# Substitutions in a minibinder directed at FosA

The target is the glutathione transferase FosA, a bacterial enzyme that inactivates the antibiotic fosfomycin. The site spans several strands and their neighbouring loops, and the binder is a helical protein of 86 residues.

Target sequence: MARKIFVNLPVQSLERSVAFFTALGFSFNAHFTDETATCMIVADDIFVMLLTHDKFRQFTPKQLCDTTVATEVLVCLSAESRGEVDELVAKAVKAGGSIYKEPMDFGFMYGHSFQDPDGHQWELMFMEPNAVSGNA

Starting binder sequence: SEKYKLVLENGAEYNKRMLRKIIKKDEDEKERALAKSLLAKVEKNPPEKVLELMAEYGRKSTSKSKDAEKLKDFIRLFSKMAKLYA

The two are predicted to dock like this:
Amino acid sequence: MARKIFVNLPVQSLERSVAFFTALGFSFNAHFTDETATCMIVADDIFVMLLTHDKFRQFTPKQLCDTTVATEVLVCLSAESRGEVDELVAKAVKAGGSIYKEPMDFGFMYGHSFQDPDGHQWELMFMEPNAVSGNA
Amino acid sequence: SEKYKLVLENGAEYNKRMLRKIIKKDEDEKERALAKSLLAKVEKNPPEKVLELMAEYGRKSTSKSKDAEKLKDFIRLFSKMAKLYA
């Protein structure tokens, strides 16, 4: 049985985050959107719930991570090409995110990363096994 | 699957190449010894076992060299990306 994933991330401003991820090409489920929460659609079974800080605090007894000095999580998404990796990172920077490390080029596998406006860290990875075949 | 087999073979070859590079070029004798020990194990094992064996490098390496950091990144990310083809 296939599972679905819902990653919950706290954000300072829903409006800011929606604008940021919309600029990257992600869409949102309007039925799950109010002033405290929204649901970003990453793929058919993959969602990111963006929650205001106050809403997020209702679900945990622990403090929220201070992303100016600490890393909470690395969210890694697969990509379909090197071009998609570079394009998404470029869109992220233009939309108000930042780059925190150099691209990772392993030949048959390529990745890059960005930090969104709330300091959450995202990785994008592409693998092309057929392009590195030495088995011919 | 055939794609998964190819992915594991490519990963094993990348790991072997980087271990050989570290053995030859890393300035830290402890790092070279770790790489040499792992290469010996890796060369005796099939590609799917190599994936498991290379976790030891991630746990034990303390080198800050470009090659060591690149290999640690590869080990972490490759283990996730390979599963897309399992």

Binder helices 1 and 4 face the target's nonpolar Met104, Phe106, Phe108, Met109, Met125 and Met127 and its charged Lys101 and Glu123. Each mutant is built from, and compared with, the best design so far, termed the reference. All structures and all effects on binding are computed rather than measured.

## Glu9→Met, Tyr14→Trp and Phe74→Val

With Glu9→Met, Tyr14→Trp and Phe74→Val, predicted binding weakens sharply. In the reference, binder Phe74 lies against target Phe106, Phe108 and Met109, while Tyr14 meets Phe106 and Glu9 has no stable partner. The mutant cannot be placed reliably. Valine may leave a hollow, or tryptophan may crowd the loop.

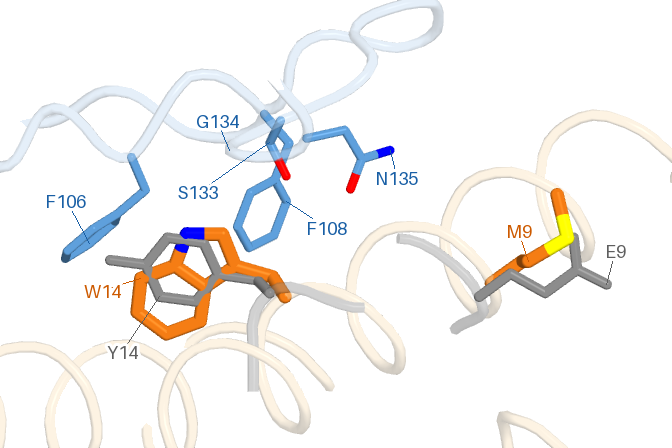
Tyr14→Trp and Glu9→Met near target Phe106 and Phe108, with old side chains in gray, new ones in orange and target residues in blue. Throughout, dashed lines are the polar contacts of just the one model drawn; the text goes by what most predictions agree on, which may be fewer bonds.

## Met81→Gln and Tyr85→Arg

In essence, Met81→Gln and Tyr85→Arg push predicted binding downward. On helix 4, glutamine retains methionine's contacts with target Met109 and Met127 but loses Met125 and Phe126. Arginine preserves tyrosine's hydrogen bond to the Met127 backbone but leaves target Pro129. Reduced nonpolar packing probably accounts for the decline.

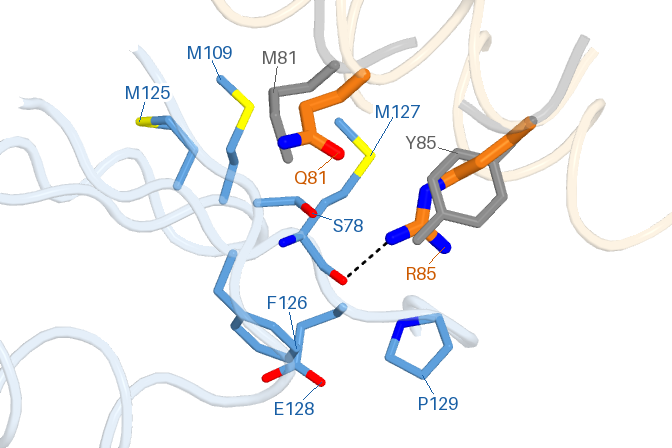
Met81→Gln and Tyr85→Arg with target Met109, Met125, Phe126, Met127 and Pro129.

## Tyr14→Ser and Arg76→Met

In a word, the prediction for Tyr14→Ser with Arg76→Met is worse. Serine, on helix 1, no longer reaches target Phe106. Uncharged methionine cannot replace the salt bridge from Arg76 to target Glu123, and the bridge from binder Asp73 to target Lys101 also disappears. Both aromatic and ionic losses may contribute.

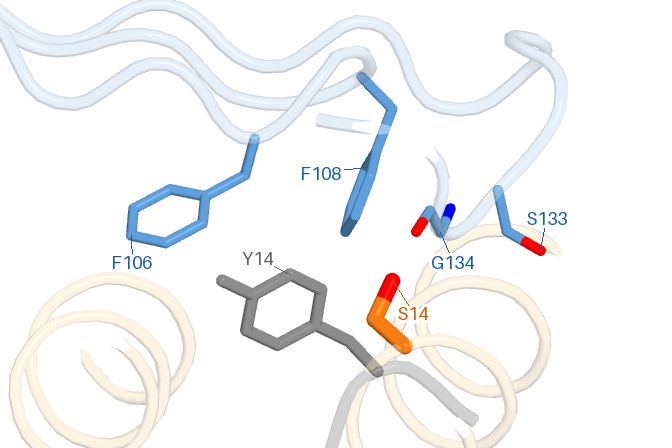
Tyr14→Ser with target Phe106, Phe108 and Gly134.

## Gly11→Ala, Asp73→Glu and Ala82→Val

Under Gly11→Ala, Asp73→Glu and Ala82→Val, computed affinity rises, and this mutant becomes the reference. Glutamate, one methylene longer than aspartate, keeps the bridge to target Lys101 and reaches Met104 and Phe106, although it approaches the like charge of Glu123. Binder Lys80 now pairs with Glu123. Positions 11 and 82 still only graze the target, but alanine may stabilize helix 1, so credit cannot be assigned.

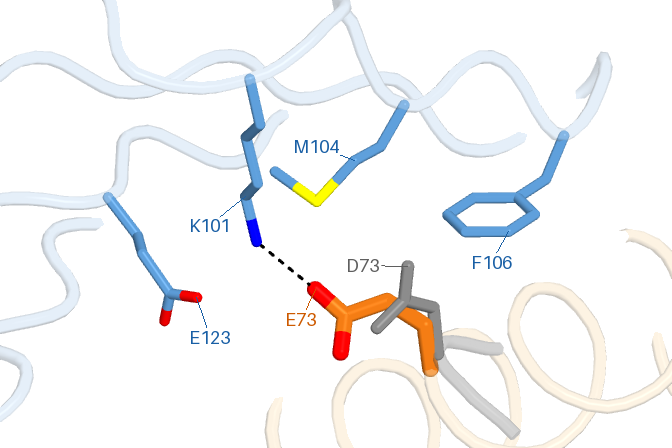
Asp73→Glu with target Lys101, Met104, Phe106 and Glu123.

## Glu27→Pro and Met54→Leu

In terms of binding, Glu27→Pro and Met54→Leu are predicted to make the binder superior to the reference, and both are carried forward. Neither position, in a loop and helix 3 respectively, engages the target steadily before or after. Contacts therefore do not explain the gain, though proline might stiffen the loop.

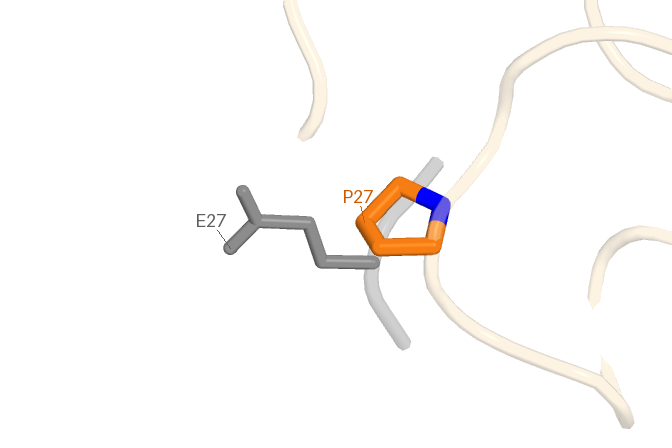
Glu27→Pro, with no target residue near enough to be drawn.

## Val7→Ala and Glu13→Asn

For modelled binding, Val7→Ala and Glu13→Asn are essentially inconsequential, and the reference stands. On helix 1, alanine keeps valine's contact with target Pro129 but loses Met127, while position 13 begins to brush target Ser133. Binder Lys80 also parts from target Cys76. The lost contacts appear dispensable in this combination.

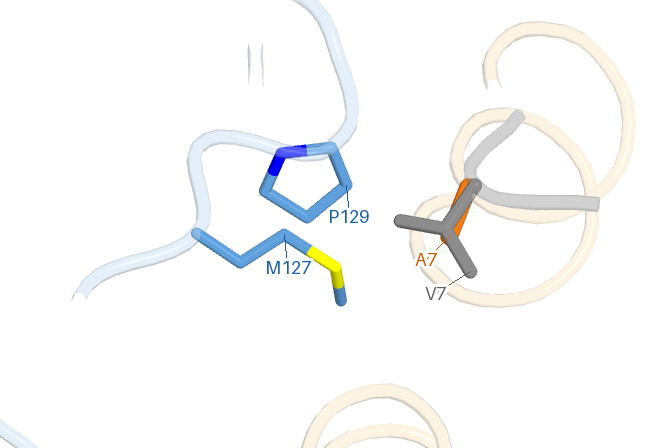
Val7→Ala with target Met127 and Pro129.

## Met81→Phe and Tyr85→Trp

With Met81→Phe and Tyr85→Trp, computed binding deteriorates greatly. Phenylalanine keeps target Met125 but exchanges Met109, Phe126 and Met127 for Cys76 and Ser78, suggesting that a rigid ring cannot follow methionine's flexible path. Tryptophan still covers target Met127 and Pro129 but lacks tyrosine's backbone hydrogen bond.

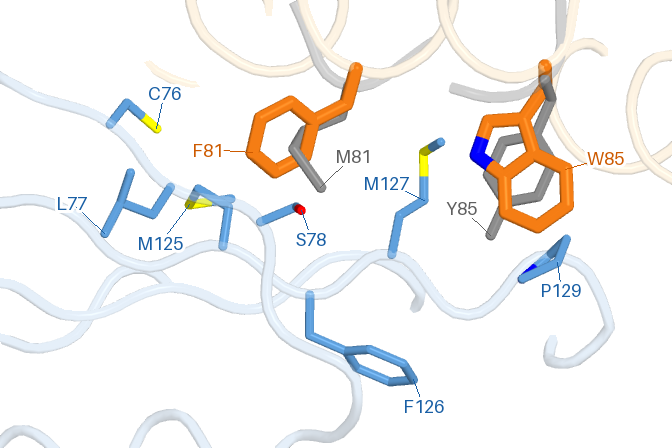
Met81→Phe and Tyr85→Trp with target Cys76, Ser78, Met125, Met127 and Pro129.

## Ala68→Ser and Lys80→Gln

Overall, Ala68→Ser and Lys80→Gln push predicted binding upward, giving a new reference. Position 68 makes no lasting target contact in either form. Glutamine forfeits lysine's bridge to target Glu123 and only skims Cys76, so contacts do not account for the improvement. That bridge seems unnecessary here.

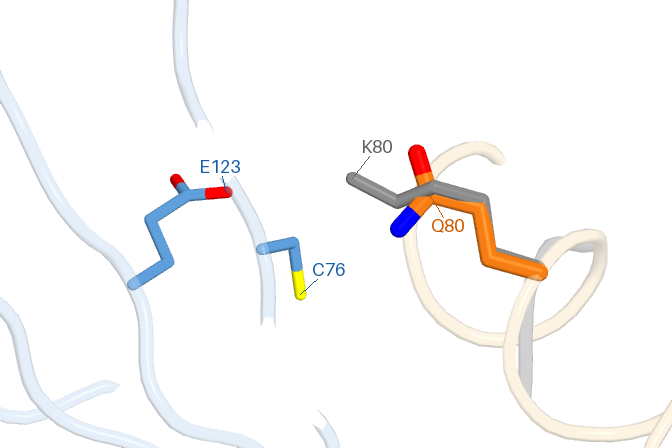
Lys80→Gln with target Cys76 and Glu123.

## Leu6→Phe, Phe74→Tyr and Phe78→Ile

Put briefly, the prediction for Leu6→Phe, Phe74→Tyr and Phe78→Ile is far worse. Position 6 trades glancing loop contacts for packing against target Val132. Tyrosine retains target Phe106, Phe108 and Met109 but brings a hydroxyl into nonpolar surroundings, while isoleucine loses the contact between Phe78 and target Met127. Either helix 4 substitution could be costly.

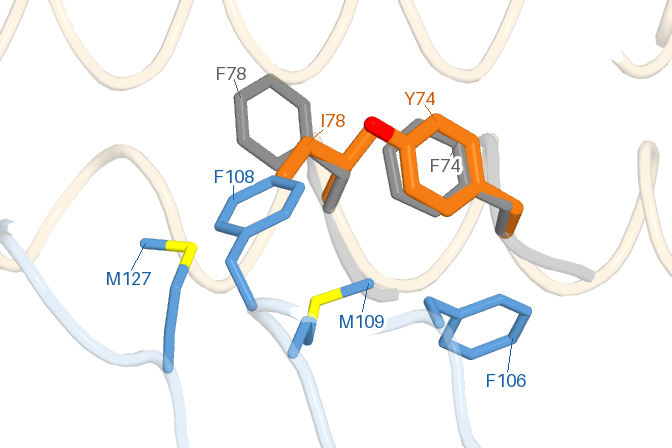
Phe74→Tyr and Phe78→Ile with target Phe106, Phe108, Met109 and Met127.

## Phe74→Lys, Leu77→Phe and Leu84→Ala

Under Phe74→Lys, Leu77→Phe and Leu84→Ala, expected affinity falls steeply. Binder Phe74 and Leu77 ordinarily share target Phe106 and Met109, whereas Leu84 only grazes target Ser78. No dependable arrangement emerges for the mutant. Placing a charged lysine against this hydrophobic surface is a plausible cause, although it is not tested alone.

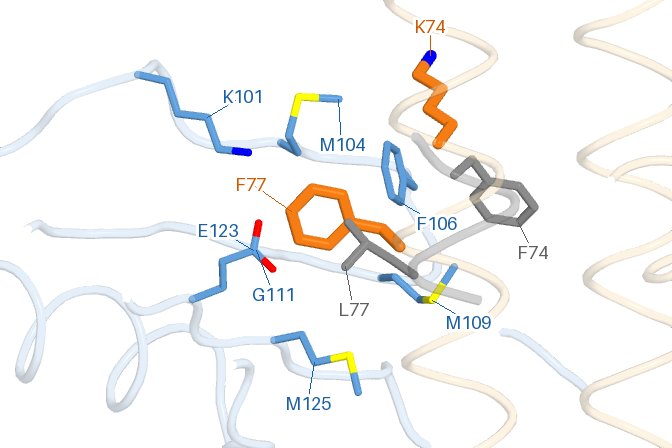
Leu77→Phe and Phe74→Lys with target Met104, Phe106, Met109 and Met125.

## Ala11→Leu and Arg17→Asp

As a binder, the mutant carrying Ala11→Leu and Arg17→Asp is predicted to be far inferior to the reference. Leucine, like alanine, scarcely meets target Phe108. Binder Arg17 extends from helix 1 to rest against target Ala136 and hydrogen-bond to its backbone. Aspartate loses both interactions, presumably because it is shorter and cannot donate that bond.

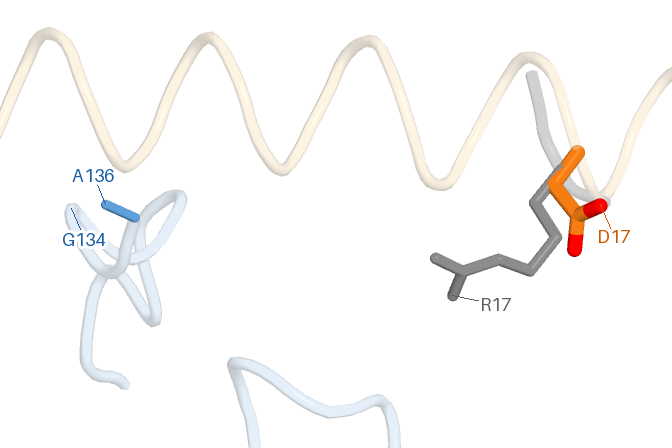
Arg17→Asp with target Gly134 and Ala136.

## Glu13→Pro and Arg76→Ser

For predicted binding, Glu13→Pro and Arg76→Ser are severely harmful. The mutant's position on the target is uncertain. Serine cannot reproduce arginine's bridge to target Glu123, and although binder Glu13 has no steady partner to lose, proline lacks a backbone amide hydrogen and may disrupt helix 1.

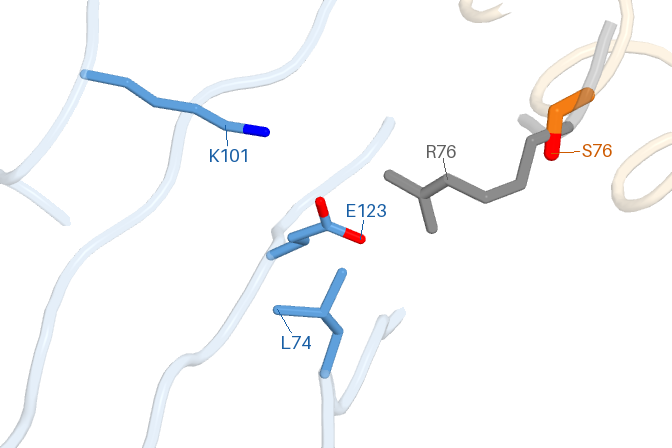
Arg76→Ser, with the mutant superimposed on the reference pose, beside target Leu74, Lys101 and Glu123.

## Leu6→Glu and Asn10→Thr

With Leu6→Glu and Asn10→Thr, modelled binding weakens. Threonine stays against target Phe108 but replaces asparagine's hydrogen bond to the target Ala131 backbone with simple packing. Leucine's faint contacts along that loop shrink to Pro129 with glutamate. Helix 1 may consequently hold the loop less securely.

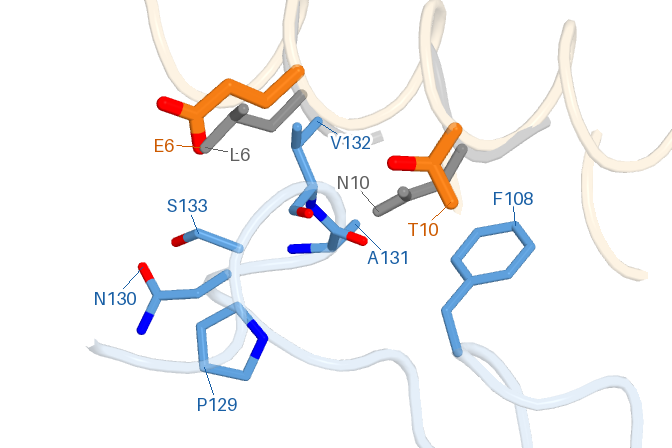
Asn10→Thr and Leu6→Glu with target Phe108, Pro129 and Ala131.

## Asn10→Arg and Leu77→Tyr

On balance, Asn10→Arg and Leu77→Tyr leave predicted binding about where it was, and neither is retained. Arginine shifts the backbone hydrogen bond from target Ala131 to Pro129. Tyrosine keeps leucine's partners, adds target Cys76 and Met104, and hydrogen-bonds to Lys101 and Glu123. The added contacts bring no net gain, perhaps because removing water from polar groups offsets them.

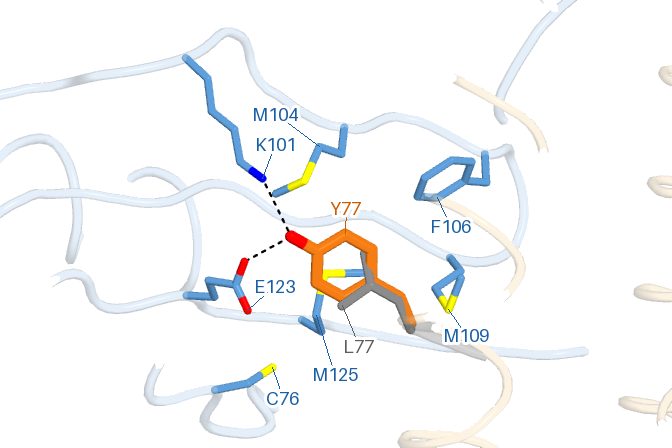
Leu77→Tyr with target Cys76, Lys101, Met104, Phe106 and Glu123.

## Tyr14→Asp and Met81→Ser

In short, Tyr14→Asp with Met81→Ser is computed to be much worse. Of methionine's broad footprint on the target strands, serine keeps only Met127. Aspartate meets target Phe108 instead of Phe106 and Ala136. Phe106 also loses binder Leu77, and its new contact with binder Met18 apparently cannot compensate.

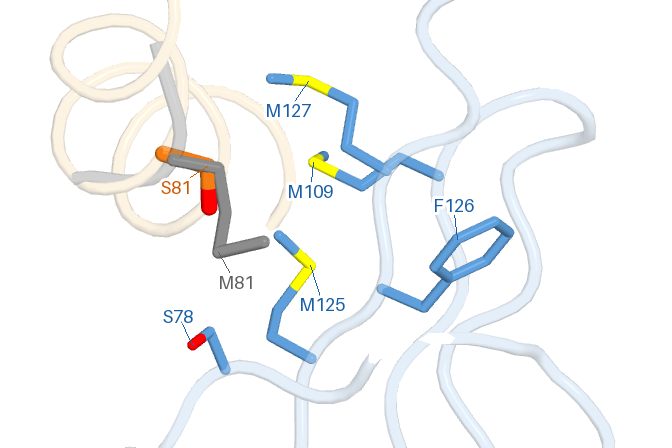
Met81→Ser with target Ser78, Met109, Met125, Phe126 and Met127.

## Glu73→Tyr and Phe78→Ala

Under Glu73→Tyr and Phe78→Ala, predicted affinity drops sharply. Tyrosine replaces the salt bridge with hydrogen bonds to target Lys101 and Glu123, and both it and binder Leu77 lose target Phe106. Where Phe78 covered target Phe108, Met109 and Met127, alanine only brushes the methionines, probably leaving a gap despite closer contact between binder Val82 and Met127.

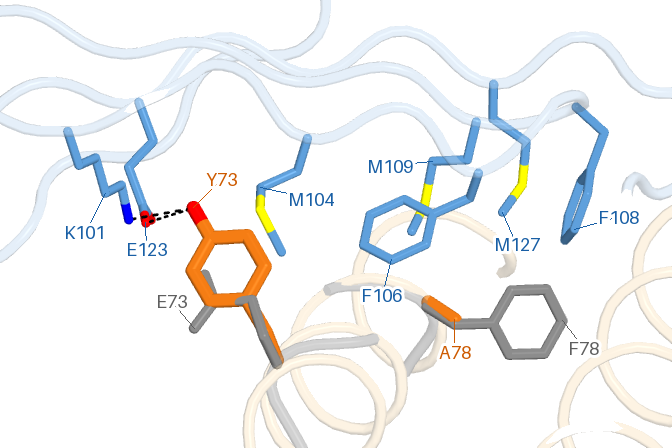
Glu73→Tyr and Phe78→Ala with target Lys101, Phe108, Met109, Glu123 and Met127.

## The final design and the preferences of the site

The best design combines Gly11→Ala, Glu27→Pro, Met54→Leu, Ala68→Ser, Asp73→Glu, Lys80→Gln and Ala82→Val. It is predicted to bind far better than the starting design, and its interface is modelled with confidence.

Final binder sequence: SEKYKLVLENAAEYNKRMLRKIIKKDPDEKERALAKSLLAKVEKNPPEKVLELLAEYGRKSTSKSKDSEKLKEFIRLFSQMVKLYA

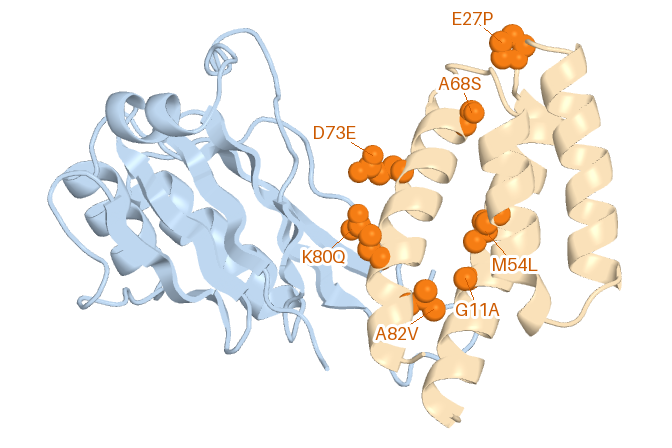
The final complex, with the target in pale blue, the binder in pale orange and substituted side chains as orange spheres.

The predictions favor a hydrophobic face on binder helix 4, with Phe74, Leu77, Phe78 and flexible Met81 covering the target's phenylalanines and methionines. Position 77 also appears to accept tyrosine. At the margin, they favor an acidic residue at 73 for target Lys101, arginine at 76 for target Glu123, and tyrosine at 85 for the target Met127 backbone. On helix 1, they favor aromatic Tyr14 against target Phe106, with Asn10 and Arg17 hydrogen-bonding to the backbone of the target's terminal loop.

Because substitutions are tested in groups, these preferences remain inferences. The predictions disfavor combinations that put smaller or more polar side chains at binder positions 14, 74, 78 or 81, a rigid ring at 81 or proline within helix 1, as well as those that remove Arg17 or Arg76. The favored designs leave the hydrophobic centre intact and vary its margins or the scaffold behind it.